Q: The target is the copper chaperone PCu(A)C from Luteimonas: MRRLLLCSALSLGILPAFAADRWEVQATLRHDGAVFANPSLVVRNGAPAVVEVSGEAGFRLELTVTDAPDGAVRVATQLQSVHGDAAPVLVTMPGDTAEVRIGALGMDLVVTPAMDRG

The starting antibody Fv is: VH: QVQLVQSGAEVKKPGASVKVSCRASGYNFLRYGISWVRQAPGQGLEWMGWISPKNGESDYSQKLQGRVTMTTDTSTNTVYMELRTLQSDDTAVYYCARTIIITLNGTISLEIDVWGQGTTVTVSS VL: DVVMTQSPLSLPVTLGQPASISCRSSQSVYIEAFGNSLNWFQQGPGQSPRRLIYKASNRSSGVPDRFSGSGSGTDFTLKISRVEAEDVGVYYCMQGKQLPATFGGGTKVEIK

Computed backbone of the complex, before any changes:
């Protein structure tokens, strides 16, 4: 018999909405655990960003970052590489590492607000 | 072993055209671009443009726009560079060079890693 | 266009001594998702260029470890820790971040 635990949330004033117009996405791309690329992209919220590098170790990575509930972000990815293709969607808190394995492919993502400075 | 082997030296008169070939071997031809770079006697290096064998995409330097055409033949792993309306200041050694293409949100950047042996083109009356 | 400025233009060195070549760009050559697009090439007498360094600091395969590259953004350096006879020639830096790709004016290294 499981007891349902009800917690009252302390309602402090809502913290300022984390309204990032742009995100920095640091990706680590792996094949069989070995890193083969470390792209870092700045993306506008809701708009895709694409990097492609040619050559024998080449890849194409497309990212779109959108808002998710409770201050999280949703990262839709499309990866094409010499090691295979994948299109994971990850949900993570800004600053946290999100990781996924798809067969021999691995992807780690860290998403942080991008700051423009004059 | 990665190699780029170019066609032989050419002597041309002003107003003529030249077409230089560059045959690639030792790597996957479709995975890299090819740049053309020239060097006038006693001078530095001048980038002329690049072409992708994969899709035929190319960019030419503004200085040569309208006079240069680059093409590929994937059946022979060969890139061609044609320079038209030759003048005496087109006298140079012409190099093909294997090129890594970086595309970031549609903006193209490049790096060059392997060079052909060069083709001397002399333009004299 | 991005202007690449090398110094010195001429560099006579004694065998076994170090050599240092500076390359400066008129604007940053950093590609956000890639790194610094800064290559170093050596062109021996009568030869085609060969790549020594890519992405400012990575040695190409087969390049001796006496060659090293450093710098970021707009200021770059190529060093030869101990010059050997085969190191004579003209050295060029190149940026590829912004087309047209552009080269420095060259540094002629020769044994005195």
């Amino acid at each position: 018999m499981r007891r349902l635990l009800l917690c009252s949330a302390l309602s402090l004033g809502i913290l300022p909405a984390f309204a990032a117009d742009r995100w920095e996405v640091q990706a680590t791309l792996r094949h069989d655990g070995a890193v083969f690329a470390n792209p870092s992209l700045v993306v506008r919220n809701g708009a895709p960003a694409v990097v492609e590098v040619s050559g024998e170790a080449g890849f194409r990575l497309e990212l779109t970052v959108t808002d998710a509930p409770d201050g999280a972000v949703r990262v839709a990815t499309q990866l094409q590489s010499v090691h295979g293709d994948a299109a994971p969607v990850l949900v993570t808190m800004p600053g946290d590492t999100a990781e996924v394995r798809i067969g021999a492919l691995g992807m780690d993502l860290v998403v942080t607000p991008a700051m423009d400075r004059g | 072993q990665v190699q780029l082997v170019q066609s032989g030296a050419e002597v041309k008169k002003p107003g003529a055209s030249v077409k230089v070939s560059c045959r690639a071997s030792g790597y996957n031809f479709l995975r890299y671009g090819i740049s053309w770079v020239r060097q006038a006697p006693g001078q530095g290096l001048e980038w002329m443009g690049w072409i992708s064998p994969k899709n035929g995409e190319s960019d030419y330097s503004q200085k040569l726009q309208g006079r240069v055409t680059m093409t590929t033949d994937t059946s022979t792993n060969t890139v061609y560079m044609e320079l038209r309306t030759l003048q005496s200041d087109d006298t140079a050694v012409y190099y093909c060079a294997r090129t890594i293409i970086i595309t970031l949100n549609g903006t193209i950047s490049l790096e060059i890693d392997v060079w052909g042996q060069g083709t001397t083109v002399t333009v004299s009356s | 266009d991005v202007v690449m400025t090398q110094s010195p233009l001429s560099l006579p060195v004694t065998l076994g001594q170090p050599a240092s070549i500076s390359c400066r760009s008129s604007q940053s050559v950093y590609i956000e998702a890639f790194g610094n697009s800064l290559n170093w090439f050596q062109q021996g007498p009568g030869q085609s260029p060969r790549r020594l360094i890519y992405k400012a600091s990575n040695r190409s395969s087969g390049v001796p470890d006496r060659f090293s590259g450093s710098g970021s953004g707009t200021d770059f350096t190529l060093k030869i820790s101990r010059v050997e006879a085969e190191d004579v020639g003209v050295y060029y830096c190149m940026q590829g971040k912004q087309l047209p790709a552009t080269f420095g004016g060259g540094t002629k290294v020769e044994i005195k």

Structures and binding effects alike are computed, not measured.

Numbering each chain sequentially, the first trial makes heavy-chain (HC) T103→K and L104→Y, and light-chain (LC) E32→K and F34→R. HC T103 pairs backbones with target E52, and HC L104 grazes target L41, V50 and V51. LC E32 and F34 contact target V42 and V53, respectively. What happens?

A: Predicted binding is stronger, and this becomes the baseline. HC Y104 packs against target L41 and V51 and hydrogen-bonds to the V42 backbone, while LC K32 forms a salt bridge with target E24. Either gain may outweigh LC R34's looser contact.

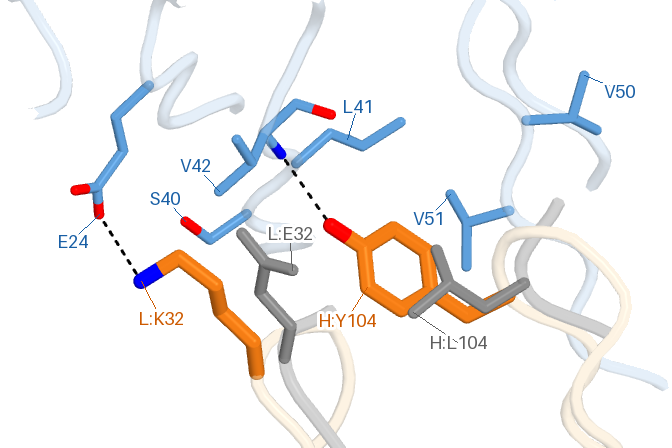
LC E32→K and HC L104→Y near target E24, L41, V42 and V51, with old side chains gray, new ones orange and target residues blue. In every panel, a dashed line is a polar contact in that particular model; the discussion ignores those that don't recur across predictions.

Q: What about HC Y27→S, Y32→F, I100→F and Y104→L? HC Y32 and Y104 both hydrogen-bond to target backbone, at E56 and V42; the others touch lightly.

A: Predicted binding is far weaker, with no reliable placement of the antibody. Losing both bonding hydroxyls may contribute.

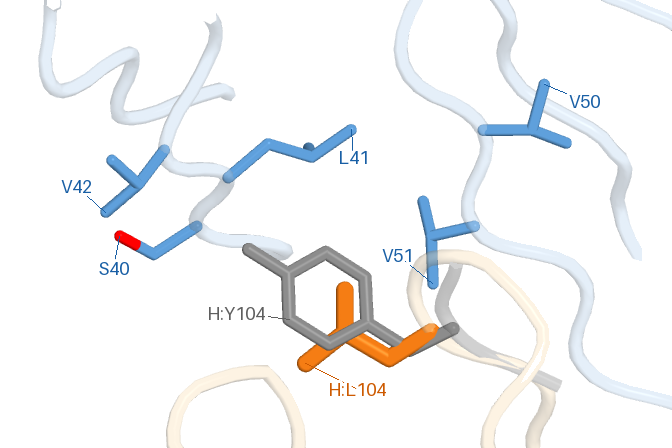
HC Y104→L beside target L41, V42 and V51.

Q: Next come HC K103→T and Y104→D with LC R34→Y, where the old residues meet target E52, the L41/V51 patch and, faintly, V53.

A: These are predicted to be damaging. LC Y34 rests against target V53, but HC D104 only brushes target V50. A short, charged side chain probably suits this hydrophobic patch poorly.

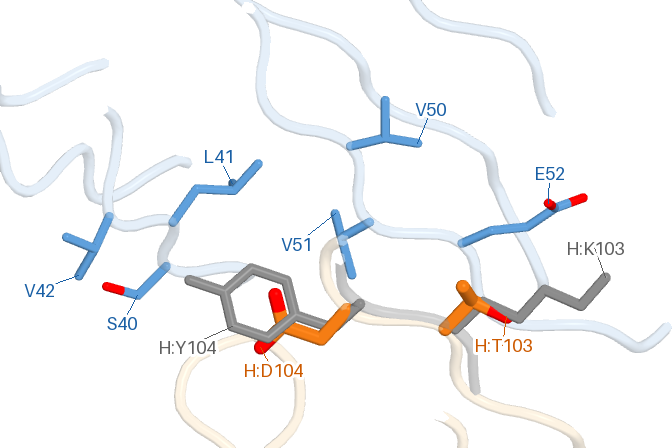
HC Y104→D and K103→T near target L41, V50, V51 and E52.

Q: And HC R31→M, K54→R and N105→L with LC K32→W? HC R31 lies against target G55 and V82, HC N105 skims target V50, and the lysines pair with target E52 and E24, respectively.

A: Predicted binding is much weaker. LC W32 trades a salt bridge for wider packing, while the other positions keep or gain contacts, so the drop has no clear explanation.

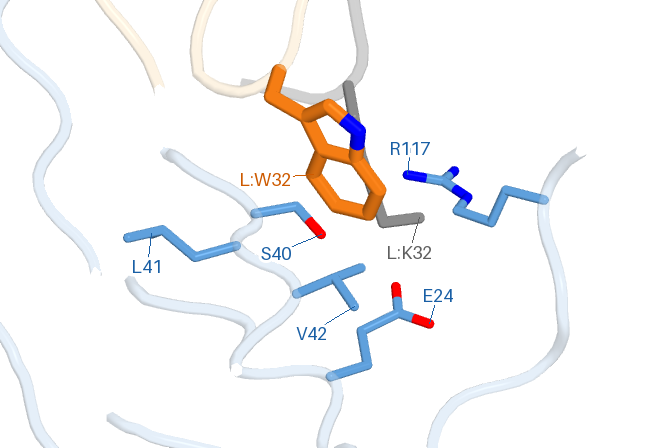
LC K32→W near target E24, S40, V42 and R117.

Q: How do HC R31→G, Y104→R and N105→Y fare with LC R34→K? The first two cover target G55/V82 and L41/V51; the others make glancing contact.

A: They are predicted to be very damaging, and no dependable complex emerges. Disturbing both packing sites together is a plausible cause.

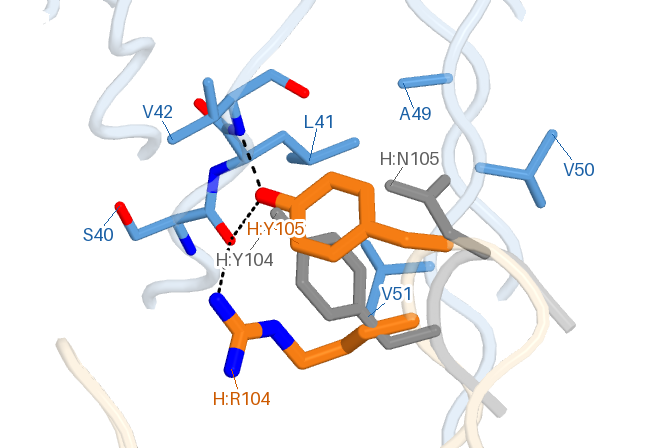
HC Y104→R and N105→Y near target L41, A49, V50 and V51.

Q: Take HC Y32→N, I102→R and N105→L with LC K32→N. Their current target partners include E56, V53, V50 and E24, in that order.

A: Predicted binding is far weaker, and the pose is uncertain. Removing an aromatic ring and putting charge beside target V53 could both hurt.

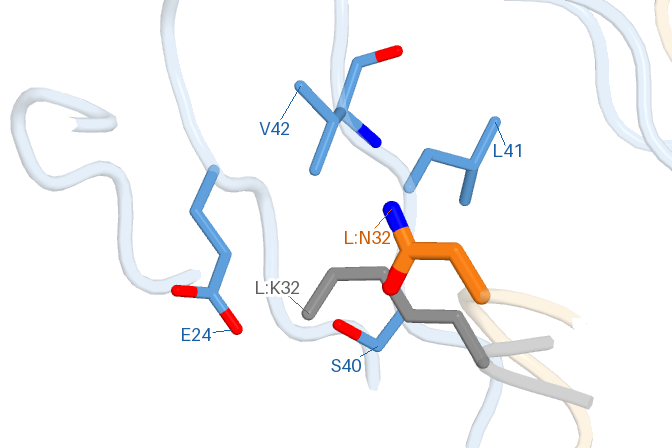
LC K32→N near target E24 and V42.

Q: What of HC R31→S, I100→Y and Y104→W? These sit against target G55/V82, loosely by V53/S54, and against L41/V51.

A: The set is predicted to be severely damaging. HC Y100 reaches target G55, but HC S31 loses target V82, and HC W104 loses tyrosine's packing and hydrogen bond. Tryptophan may be too bulky here.

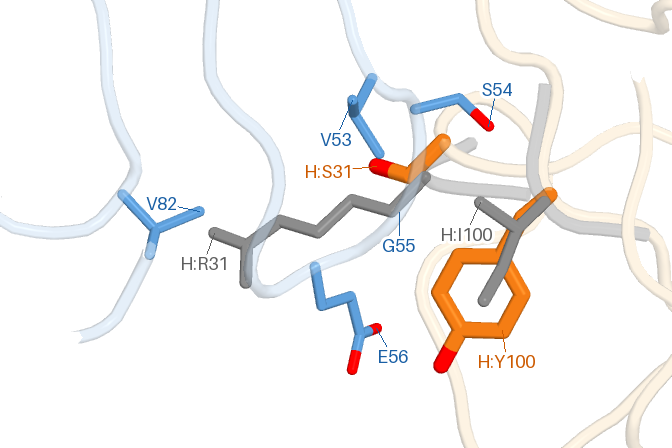
HC R31→S and I100→Y near target S54, G55 and V82.

Q: Another trial combines HC N28→T, S58→T and I108→P with LC Q98→E. None consistently touches the target in the baseline.

A: Predicted binding is stronger, so all four enter the baseline. HC T28 hydrogen-bonds to target E56 through backbone and side chain. HC R31 also packs against that glutamate, and LC A33 pairs backbones with target S40. Threonine's hydroxyl plausibly helps, though the other substitutions could act indirectly.

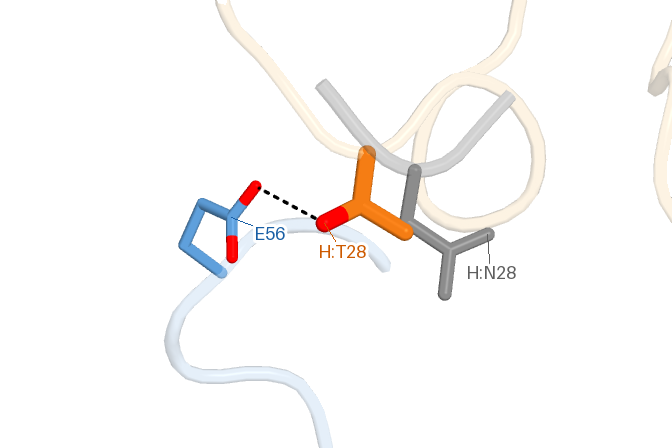
HC N28→T beside target E56.

Q: What follows from HC Y32→H, T99→R and I101→L with LC A33→V? HC Y32 bonds to target E56, HC T99 and I101 adjoin target S54, and LC A33 meets target S40 and V51.

A: Much weaker predicted binding. HC H32 and LC V33 lose their hydrogen bonds, and HC R31 loses its salt bridge to target E56, suggesting that both ends of the site loosen. HC L101 keeps its backbone bonds.

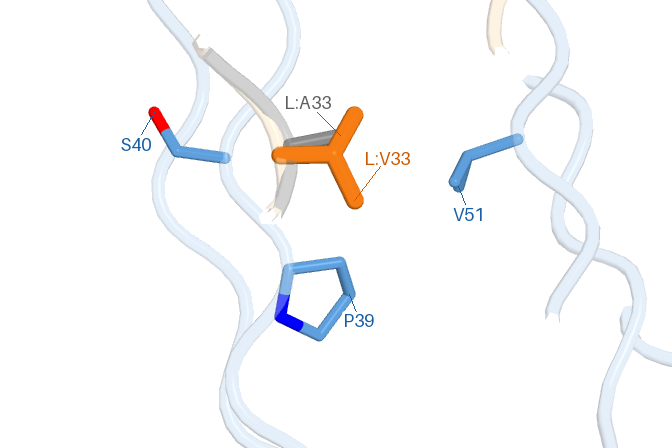
LC A33→V near target P39, S40 and V51.

Q: Consider HC R31→Y, T99→D, Y104→W and N105→P. In order, the old residues salt-bridge to target E56, graze S54, cover L41/V51 and pair backbones with V50.

A: This is predicted to be highly damaging, leaving no trustworthy pose. Proline lacks an amide hydrogen and might disrupt the pairing, but its effect is not isolated.

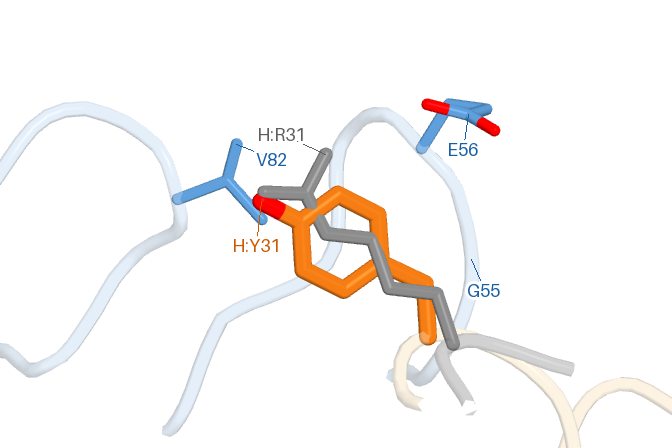
HC R31→Y near target G55, E56 and V82.

Q: Suppose HC R31→Y comes with HC T28→S, HC Y104→F and LC K32→Y? The first two positions bond to target E56, the others to V42 and E24.

A: Predicted binding is far weaker. HC S28 keeps its bonds, but the salt bridges to target E56 and E24 disappear, and HC F104 retains only target L41. Aromatic packing apparently cannot replace those polar contacts.

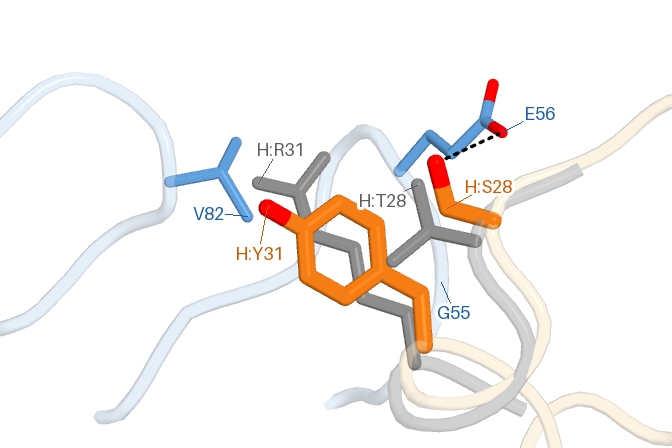
HC R31→Y and T28→S near target G55, E56 and V82.

Q: And HC Y27→D, R31→Q, I100→N and Y104→W? The first grazes target E56 and the second salt-bridges to it; the others lie by target V53/S54 and L41/V51.

A: Together they are predicted to be very damaging, with no settled arrangement. Adding negative charge and removing positive charge near target E56 may be partly responsible.

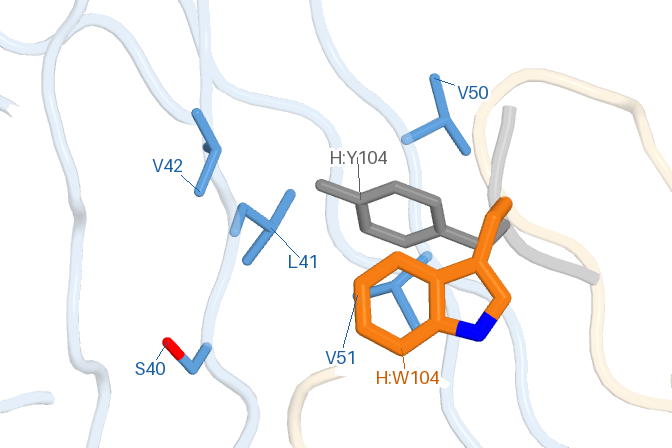
HC Y104→W beside target L41, V42 and V51.

Q: How about HC Y32→F and I100→N with LC A33→S? The tyrosine bonds to target E56's backbone, the isoleucine brushes V53/S54, and the alanine contacts S40 and V51.

A: Predicted binding weakens sharply. HC F32 keeps its packing without the hydrogen bond, while LC S33 bonds to target S40 but leaves V51. Either loss could matter.

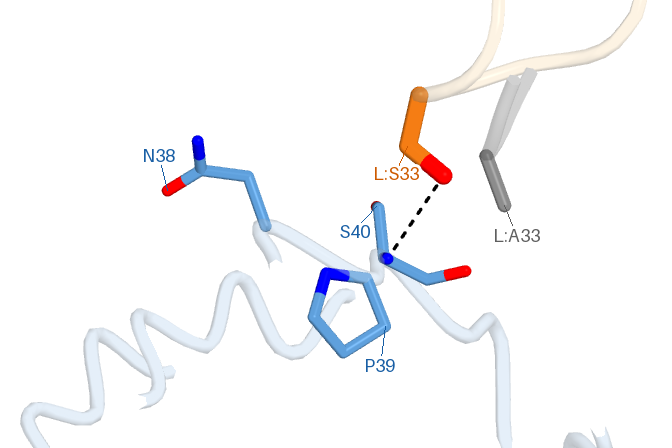
LC A33→S near target N38, P39 and S40, with the old binder laid onto the new pose.

Q: What about LC I31→L, K32→I and N58→E? Only LC K32 has steady contacts, a salt bridge to target E24 and packing against V42.

A: They are predicted to be advantageous and join the baseline. LC I32 packs against target E24 and S40, while the other two make no lasting contact. The salt bridge seems dispensable, though these contacts do not clearly explain the gain.

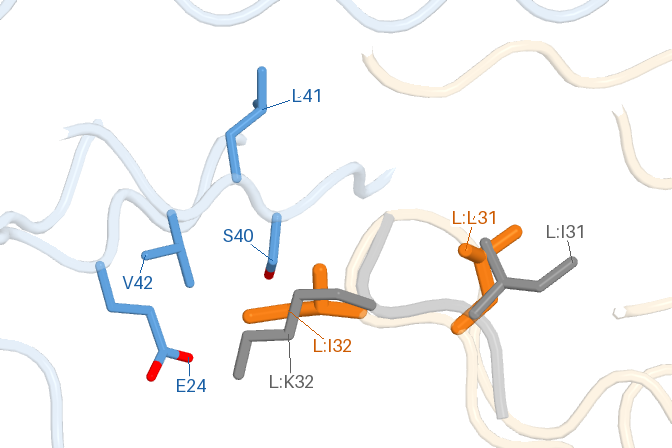
LC K32→I and I31→L near target E24, S40 and V42.

Q: Which design is best overall?

A: This latest baseline, with far stronger predicted binding than the start: VH: QVQLVQSGAEVKKPGASVKVSCRASGYTFLRYGISWVRQAPGQGLEWMGWISPKNGETDYSQKLQGRVTMTTDTSTNTVYMELRTLQSDDTAVYYCARTIIIKYNGTPSLEIDVWGQGTTVTVSS VL: DVVMTQSPLSLPVTLGQPASISCRSSQSVYLIARGNSLNWFQQGPGQSPRRLIYKASERSSGVPDRFSGSGSGTDFTLKISRVEAEDVGVYYCMQGKELPATFGGGTKVEIK

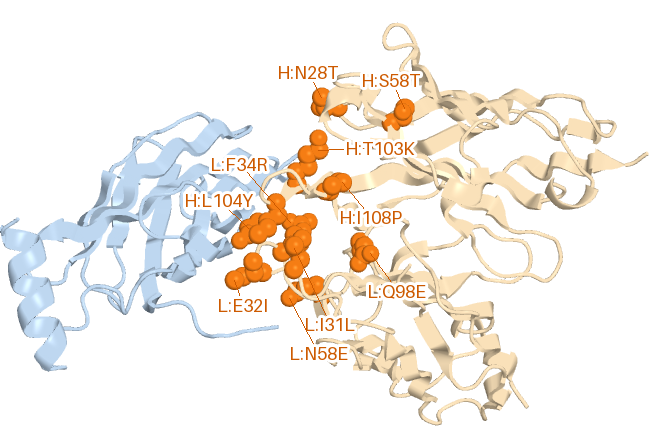
The final complex, with target pale blue, binder pale orange and side chains that differ from the start as orange spheres.

Q: What does this target want from a binder?

A: The predictions favor backbone pairing of HC I101, K103 and N105 with target S54, E52 and V50, plus hydrophobic HC I102 against target V53. They favor tyrosines at HC 32 and 104, each able to pack and hydrogen-bond to target backbone. Around target E56, they favor a small hydroxyl side chain at HC 28 and arginine at HC 31. Small LC A33 fits by target S40 and V51, and LC 32 can be aliphatic.

They disfavor replacing HC R31, Y32 or Y104, or LC A33, even with similar residues. Because the substitutions come in groups, each single-position preference remains an inference.